Designing a minibinder against a flavin reductase family protein

A methionine on one of the target's helices lay amid the site studied here, with charged residues and an aromatic side chain nearby. The target was a flavin reductase family protein from Hyphomicrobiales, and the binder was a 74-residue, three-helix design. Every structure and outcome below was computed, and none was measured.

Target sequence: MNAPVVIPPAAVPVGRDLFKTVSSHWPSGVAVVTTAAGDGTLHGLTMSAVIALSLEPMQFLISVDKTSNTLPVLKEKRRFCINFLSSEQRDICMLFASKAADKFASVGHRLSDTGLPMIDGAVSCINCDVNSIIASGDHEIMIGDVRDMEHFGGEPLIHFKRSFHKARPA

Starting binder: MSEVQKQMQALLDEFLDKPAATEDDDKVRGYAKDLAAQLRQVAANFGNTPEAQRMLKLYLNMLEGFMIMWFNGI

Predicted starting complex, target first:
């Protein structure tokens, strides 16, 4: 008679460390999402949760942590710019992941027609108007209709296994 | 105590007072301590010029960003 296989109860958490391991094995690019307050103060945050959602109409999706200081600004402005970072922009990635108060003093940028920062050296910039906002768990999803976009080229910054990588041809 | 040293200590306190964690988390904490020690030495060598203080603050902000990305994700 074979011993039964013991399976942990479904109520026992699988653990946040396993979630981080599993989710970090889905490689992604890295973006800085930028916006501006009504007084013109510039805001931005680093994220990897960016998806090219739809072609017709053209839409991108971003997912923003509910605790981010940028979220209220995004909800008031209802516009954002997605800046895909190059492999040379790890420092910018880390800066915009921080809690620093004045991130734009040390970062070359220009303003879009609607006053949003477009980061110099980015691979691409996509300016969006917020179409809809969906709360789920500890994040809010923002679907943006593409207003304009530009591709500048260069090699992307890759996030994989909680670390930075460069892309290589297969 | 300079503002840079206070920021550095606050950063280490936020991430160093955690209970037992994974081996990789302990390695990352070790790297943060080593970098903080190196930044303290750079601060001693550069003196108190405004440019040196601005650069040290920038590096501390980047270290904070890395620690947030590691422990909280992006």
């Amino acid at each position: 008679m074979n011993a039964p296989v013991v399976i942990p109860p479904a109520a026992v958490p699988v653990g946040r460390d396993l979630f981080k391991t599993v989710s970090s094995h889905w490689p992604s690019g890295v973006a800085v999402v930028t916006t501006a307050a009504g007084d013109g103060t510039l805001h931005g945050l680093t994220m990897s949760a960016v998806i090219a959602l739809s072609l017709e109409p053209m839409q991108f999706l971003i997912s923003v942590d509910k605790t981010s200081n940028t979220l209220p600004v995004l909800k008031e402005k209802r516009r954002f710019c997605i800046n895909f970072l190059s492999s040379e922009q790890r420092d910018i990635c880390m800066l915009f992941a921080s809690k620093a108060a004045d991130k734009f003093a040390s970062v070359g940028h220009r303003l879009s027609d609607t006053g949003l920062p477009m980061i110099d050296g980015a691979v691409s910039c996509i300016n969006c108007d917020v179409n809809s906002i969906i709360a789920s768990g500890d994040h809010e999803i923002m679907i943006g209709d593409v207003r304009d976009m530009e591709h500048f080229g260069g090699e992307p910054l890759i996030h994989f296994k909680r670390s930075f990588h460069k892309a290589r041809p297969a | 105590m300079s503002e840079v040293q206070k920021q550095m200590q606050a950063l280490l306190d936020e991430f160093l007072d955690k209970p037992a964690a994974t081996e990789d988390d302990d390695k990352v904490r070790g790297y943060a301590k080593d970098l903080a020690a190196q930044l303290r030495q750079v601060a001693a060598n550069f003196g108190n010029t405004p440019e040196a203080q601005r650069m040290l603050k920038l590096y501390l902000n980047m270290l904070e960003g890395f620690m947030i990305m590691w422990f909280n994700g992006i």

At the start, the binder's third helix made most of the contacts, including those with that methionine, target Met94. The binder's terminal Ile74 lay against target Thr46, Met47, Ser48 and His159.

Round 1. With E23D and M62R on the binder, predicted affinity increased greatly over the starting design. In helix 3, Met62 had touched target Asp91; Arg62 formed a salt bridge with it and also reached target Met94. Loop position 23 had no lasting contact either way. Helix 1 also shifted its contacts: binder Asp13 paired with target Arg90 and binder Leu16 met target Met94 and Phe164, while binder Glu14 lost its bridge to target Lys99. Neither change was isolated, and both were carried forward.

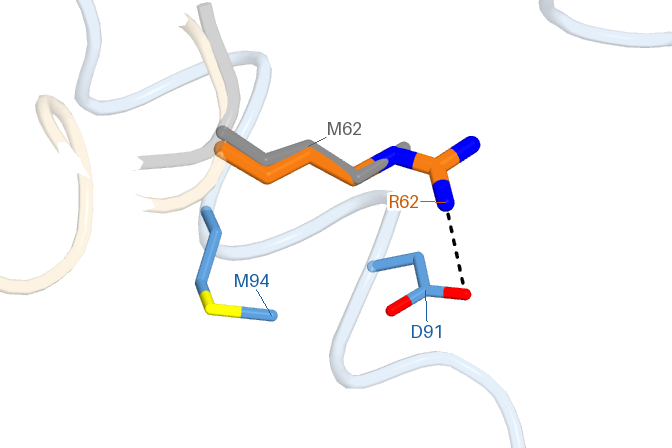
M62R beside target Asp91 and Met94, with the old side chain gray, the new one orange and target residues blue. Each close-up shows one of several predicted models, with close polar atoms joined by dashes; the description keeps to bonds found in a majority of the models.

Round 2. For L16F, A20F and D25H, the computed binding call was about unchanged from the running best, which stayed. Phe16 kept the leucine's contacts with target Arg90, Met94 and Phe164, and Phe20 lost a faint touch on target Ser163. His25 gave up the salt bridge to target Arg162, so that bridge seemed dispensable, unless a new backbone hydrogen bond from binder Thr22 to the same arginine compensated.

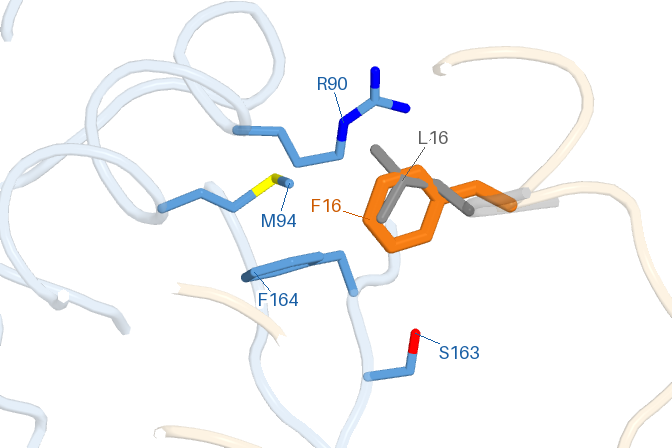
L16F with target Arg90, Met94, Ser163 and Phe164.

Round 3. Following L12Q, D13E, L58I and I68V, modelled affinity was roughly maintained, and the changes were not kept. In helix 1, Gln12 traded contact with target Met94 for a hydrogen bond to target Asp91, while Glu13 preserved the bridge to target Arg90. Ile58 lost only a marginal contact, and Val68 drew away from target Ser98. Small gains and losses may have cancelled.

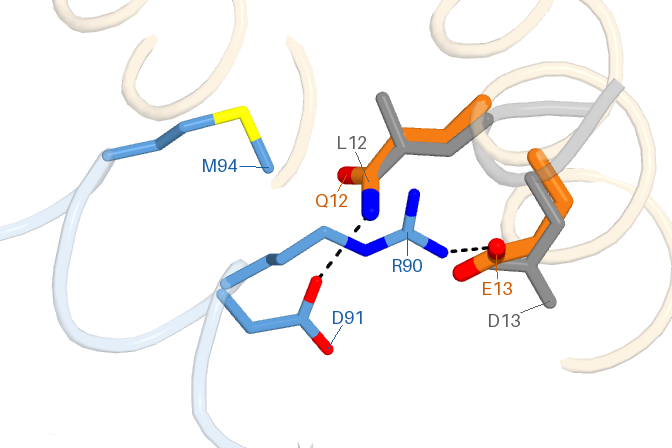
L12Q and D13E with target Arg90, Asp91 and Met94.

Round 4. With L16K, E64Q, M69A and W70F, predicted affinity decreased sharply, and the variant was dropped. The complex could not be placed reliably, so the new contacts were unknown. Binder Leu16 and Met69 had both rested against target Phe164, Glu64 against target Lys99, and Trp70 against target Arg162. Adding charge at 16 while truncating 69 plausibly stripped away nonpolar contact.

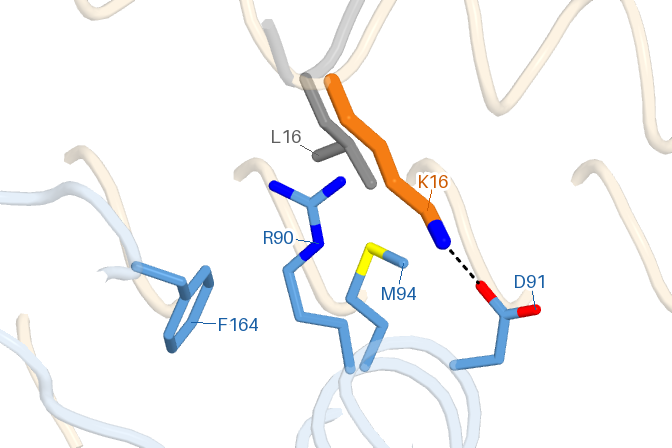
L16K with target Arg90, Asp91, Met94 and Phe164.

Round 5. For K6R, P19A, N61D and L63N, the computed binding call improved, giving a new running best. Asp61 sat against target Ala100 as the asparagine had, Ala19 just grazed target Ser163, and positions 6 and 63 stayed clear of the target. These contacts did not explain the gain.

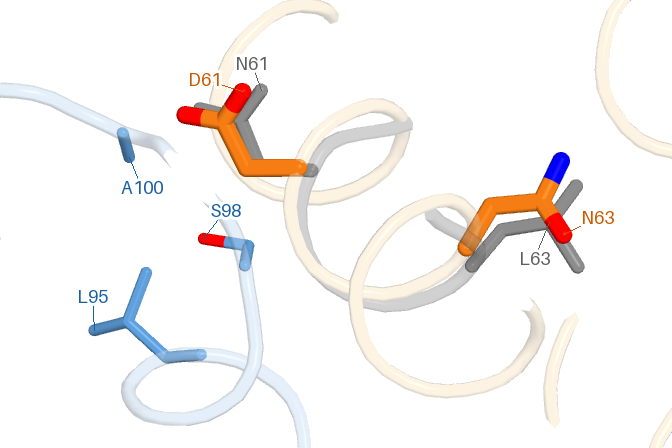
N61D and L63N with target Leu95, Ser98 and Ala100.

Round 6. Following Q5E, N45D and R62M, modelled affinity increased, and all three changes were kept. The restored Met62 gave up the salt bridge but lay across target Asp91, Met94 and Leu95, and binder Leu58 also settled against that leucine. Positions 5 and 45 made no lasting contact. The bridge from round 1 was evidently not required, and nonpolar packing may have served as well or better here.

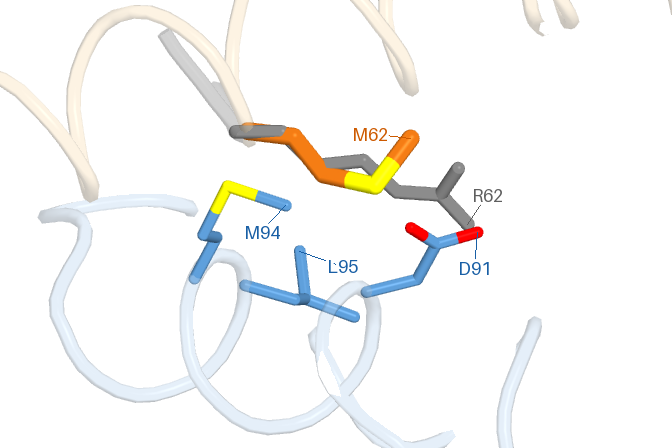
R62M with target Asp91, Met94 and Leu95.

Round 7. With D13E, L58S and E64I, predicted affinity decreased, so the running best stood. Glu13 still paired with target Arg90. Ser58 no longer reached target Leu95, binder Met62 lost that contact too, and Ile64 could not replace the glutamate's hydrogen bond to the backbone of target Lys99. Uncovering the target leucine was one plausible cost.

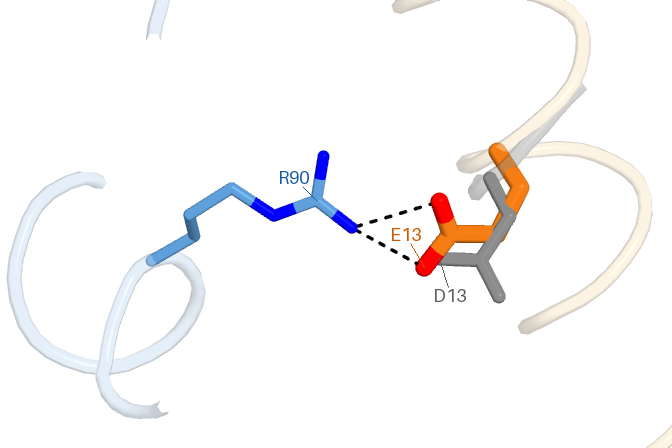
D13E with target Arg90.

Round 8. For L12Y and F66Y, the computed binding call was much weaker, and both were discarded. Each tyrosine still touched target Met94, and Tyr66 retained target Phe164. However, binder Met62 lost its contact with that methionine, and binder Ile74 lost its backbone hydrogen bond to target Ser48. The larger, hydroxyl-bearing side chains may have crowded the nonpolar patch.

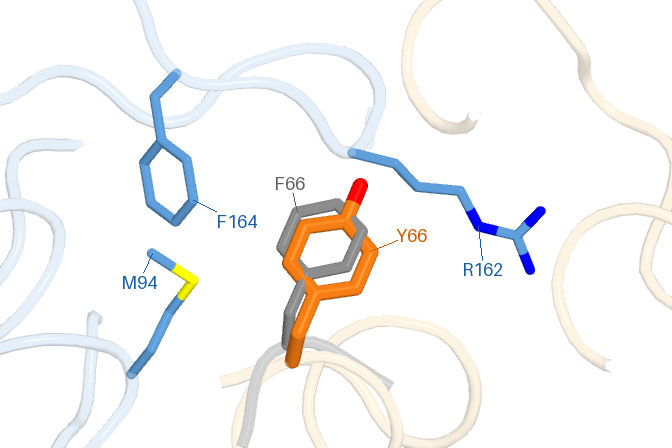
F66Y with target Met94, Arg162 and Phe164.

Round 9. Following K57G and E64D, modelled affinity was roughly maintained, and the running best stayed. Gly57 lost a glancing contact with target Ala100, and the shorter Asp64 no longer reached the backbone of target Lys99. That hydrogen bond apparently contributed little.

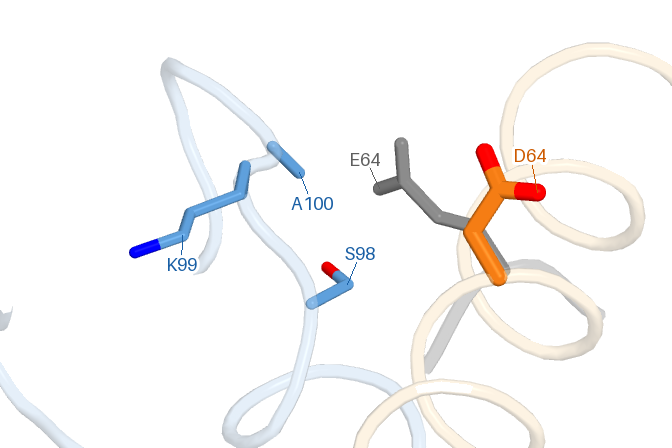
E64D with target Ser98, Lys99 and Ala100.

Round 10. With Q9E, A20L and D61Q, predicted affinity decreased, and none was kept. Glu9 gained a salt bridge to target Arg90 but also came close to target Asp91, a like charge that may have offset it. Leu20 only brushed target Ser163 and His165. Gln61 stayed against target Ala100, while the neighbouring binder Met62 lost target Leu95.

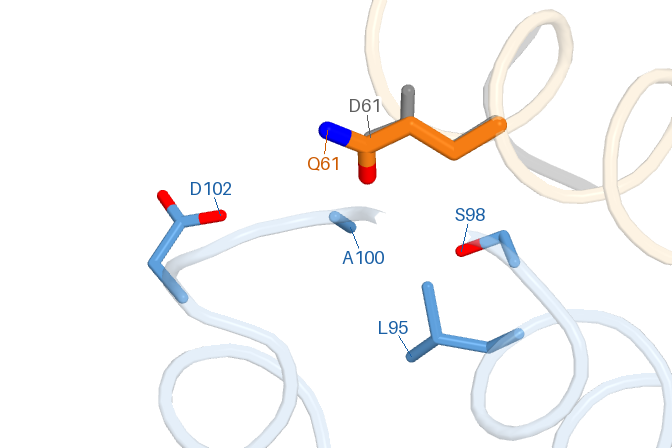
D61Q with target Leu95, Ser98, Ala100 and Asp102.

Round 11. For D61K, F66Q and F71Y, the computed binding call was much weaker, and the variant was set aside. Lys61 added contact with target Leu95, and Tyr71 kept the backbone hydrogen bond to target Lys20. Gln66 lost the phenylalanine's contact with target Phe164, and binder Met69 parted from target Met94. A polar side chain at 66 probably loosened this hydrophobic cluster.

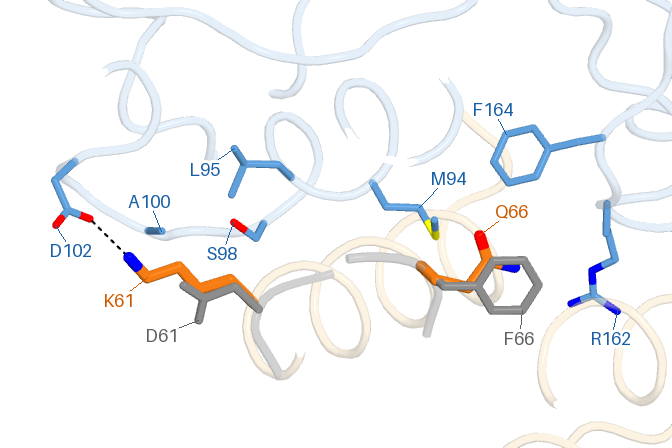
D61K and F66Q with target Met94, Leu95, Ser98, Ala100, Asp102, Arg162 and Phe164.

Round 12. Following L16R, A19E and I74V, modelled affinity decreased steeply, leaving the running best in place. Arg16 abandoned target Met94 and Phe164 and lay beside target Arg90, where repulsion was likely. The shorter Val74 lost target Val30 and His159, along with the backbone hydrogen bond to target Ser48. A new hydrogen bond from Glu19 to target Ser163 did not make up the difference.

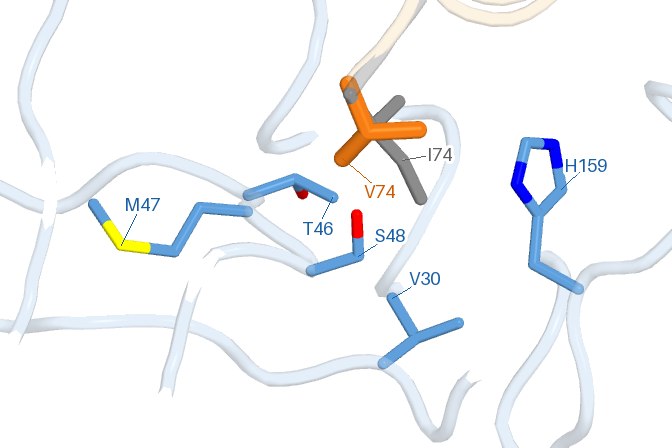
I74V with target Val30, Thr46, Met47, Ser48 and His159.

Round 13. With L12F and I74Y, predicted affinity decreased, and both were dropped. Phe12 touched target Met94 as the leucine had. Tyr74 lost the isoleucine's close packing and backbone hydrogen bond, and only skimmed target Phe19, Ser23, Ser48 and His139. The ring seemed too large for the space the isoleucine had filled.

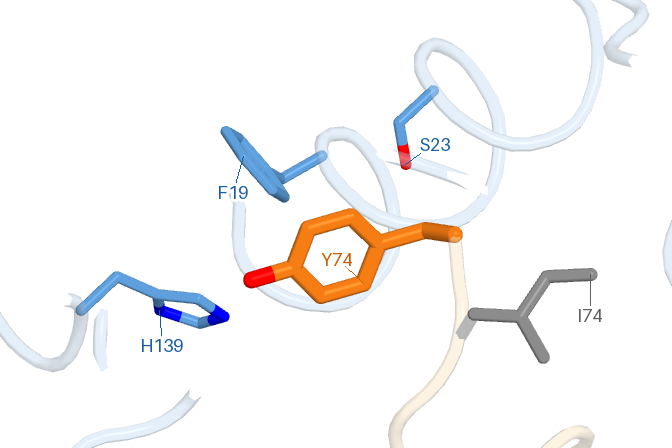
I74Y with target Phe19, Ser23 and His139, the old binder overlaid on the new pose.

Round 14. For Q9Y, G65N and M69V, the computed binding call was much weaker, and the running best stood. Tyr9 leaned on target Asp91. Where Gly65 had lain lightly against the target helix, Asn65 hydrogen-bonded to target Ser98 and the backbone of target Met94. Val69 lost target Cys93 and Phe164, and binder Leu12 and Leu16 both left that methionine. Added bulk at 65 and shorter reach at 69 may have unseated the binder despite the new bonds.

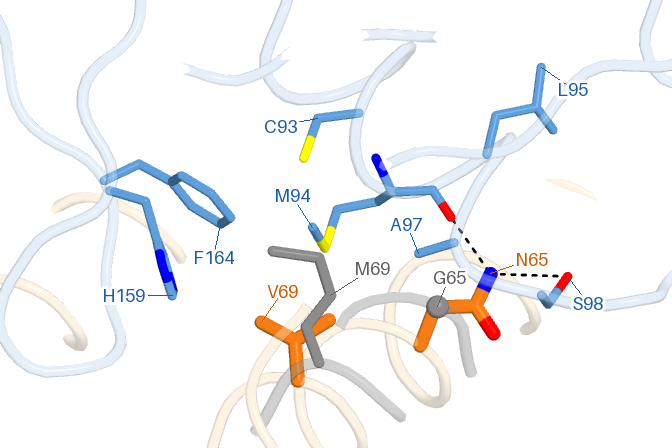
M69V and G65N with target Cys93, Met94, Leu95, Ala97, Ser98, His159 and Phe164.

Round 15. Following M8A, A10P and D61N, modelled affinity was roughly maintained, and nothing was carried forward. Positions 8 and 10 had no lasting target contact, and Asn61 met target Ala100 just as the aspartate had. The charge at 61 therefore seemed unlikely to explain round 5 alone.

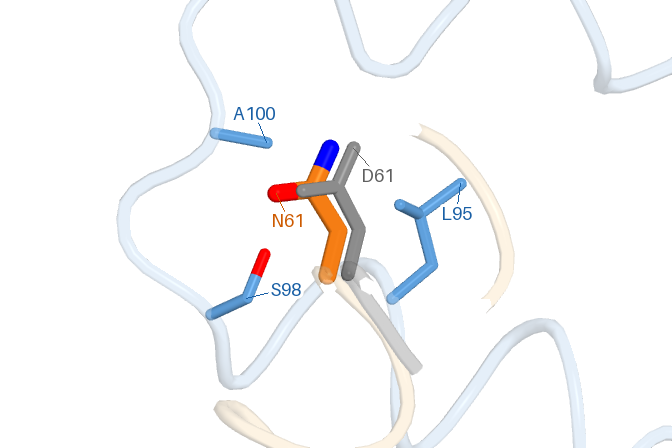
D61N with target Leu95, Ser98 and Ala100.

Round 16. With L16I, M62V, E64S and M69Y, predicted affinity decreased sharply, and the variant was discarded. Ile16 lost target Phe164, Val62 kept only target Met94, and Ser64 lost the bond to target Lys99. Tyr69 left target Met94 and Ala97 and reached target Thr46, Ser48 and His159, hydrogen-bonding to the serine. It may have intruded on binder Ile74, which lost target Val30 and Thr46.

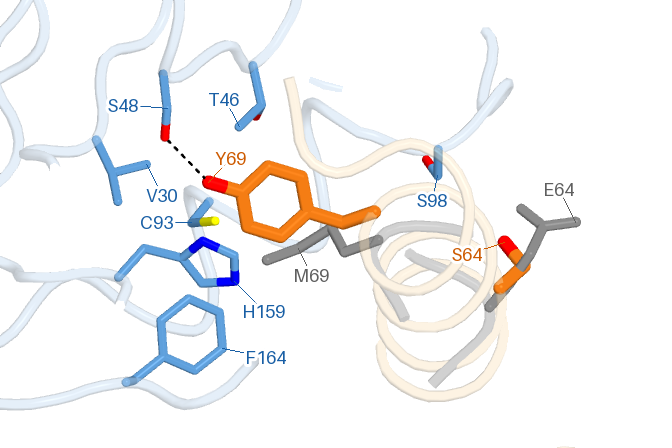
M69Y and E64S with target Val30, Thr46, Ser48, Cys93, Ser98, His159 and Phe164.

Round 17. For D23N, L58T and F66W, the computed binding call was weaker, and none was kept. Asn23 grazed target Arg162 as before. Trp66 kept the phenylalanine's partners and added target Ser163, while Thr58 lost target Leu95, as the serine had in round 7. Either that loss or the larger ring could have been responsible.

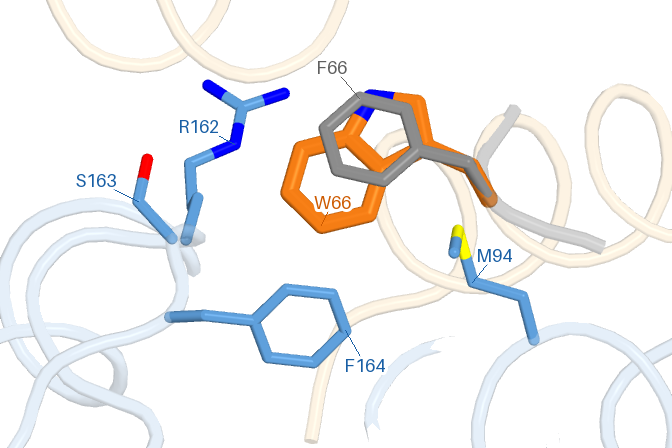
F66W with target Met94, Arg162, Ser163 and Phe164.

The overall best was the design from round 6, carrying Q5E, K6R, P19A, E23D, N45D, N61D and L63N relative to the start. Its predicted binding was far better than the starting design's, and its interface was modelled with confidence.

Final binder: MSEVERQMQALLDEFLDKAAATDDDDKVRGYAKDLAAQLRQVAADFGNTPEAQRMLKLYLDMNEGFMIMWFNGI

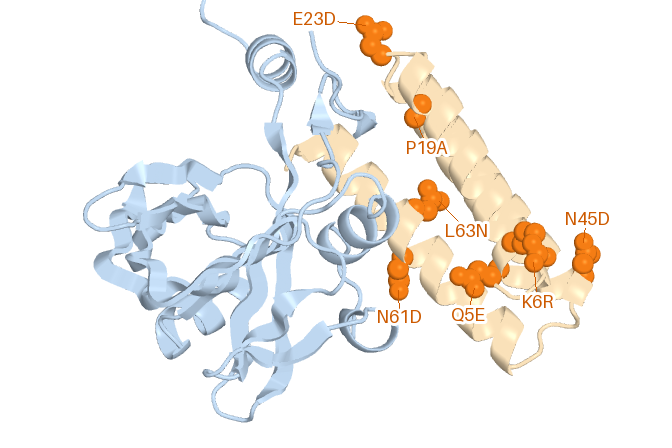
The final complex, with the target pale blue, the binder pale orange and side chains that differ from the start as orange spheres.

Because changes came in groups, preferences at single positions remained inferences. The predictions favored a nonpolar cluster around target Met94 and Phe164, built from binder Leu12, Leu16, Met62, Phe66 and Met69, with Leu58 covering target Leu95. They favored a long, flexible methionine at 69, phenylalanine at 66, room beside the target helix at Gly65, and an isoleucine at 74 fitted against target Val30, Thr46, Met47, Ser48 and His159. At the rim, either acid at binder 13 paired with target Arg90, and aspartate or asparagine suited 61. The polar contacts of binder 25 and 64 appeared optional, while Trp70 and Phe71 supplied backbone hydrogen bonds to target Arg162 and Lys20.

The predictions disfavored variants with positive charge at binder 16, aromatics at 12, small polar residues at 58, polar or larger side chains at 66, and shorter or aromatic replacements at 69 and 74. Above all, they favored keeping the nonpolar packing intact over adding hydrogen bonds at its expense.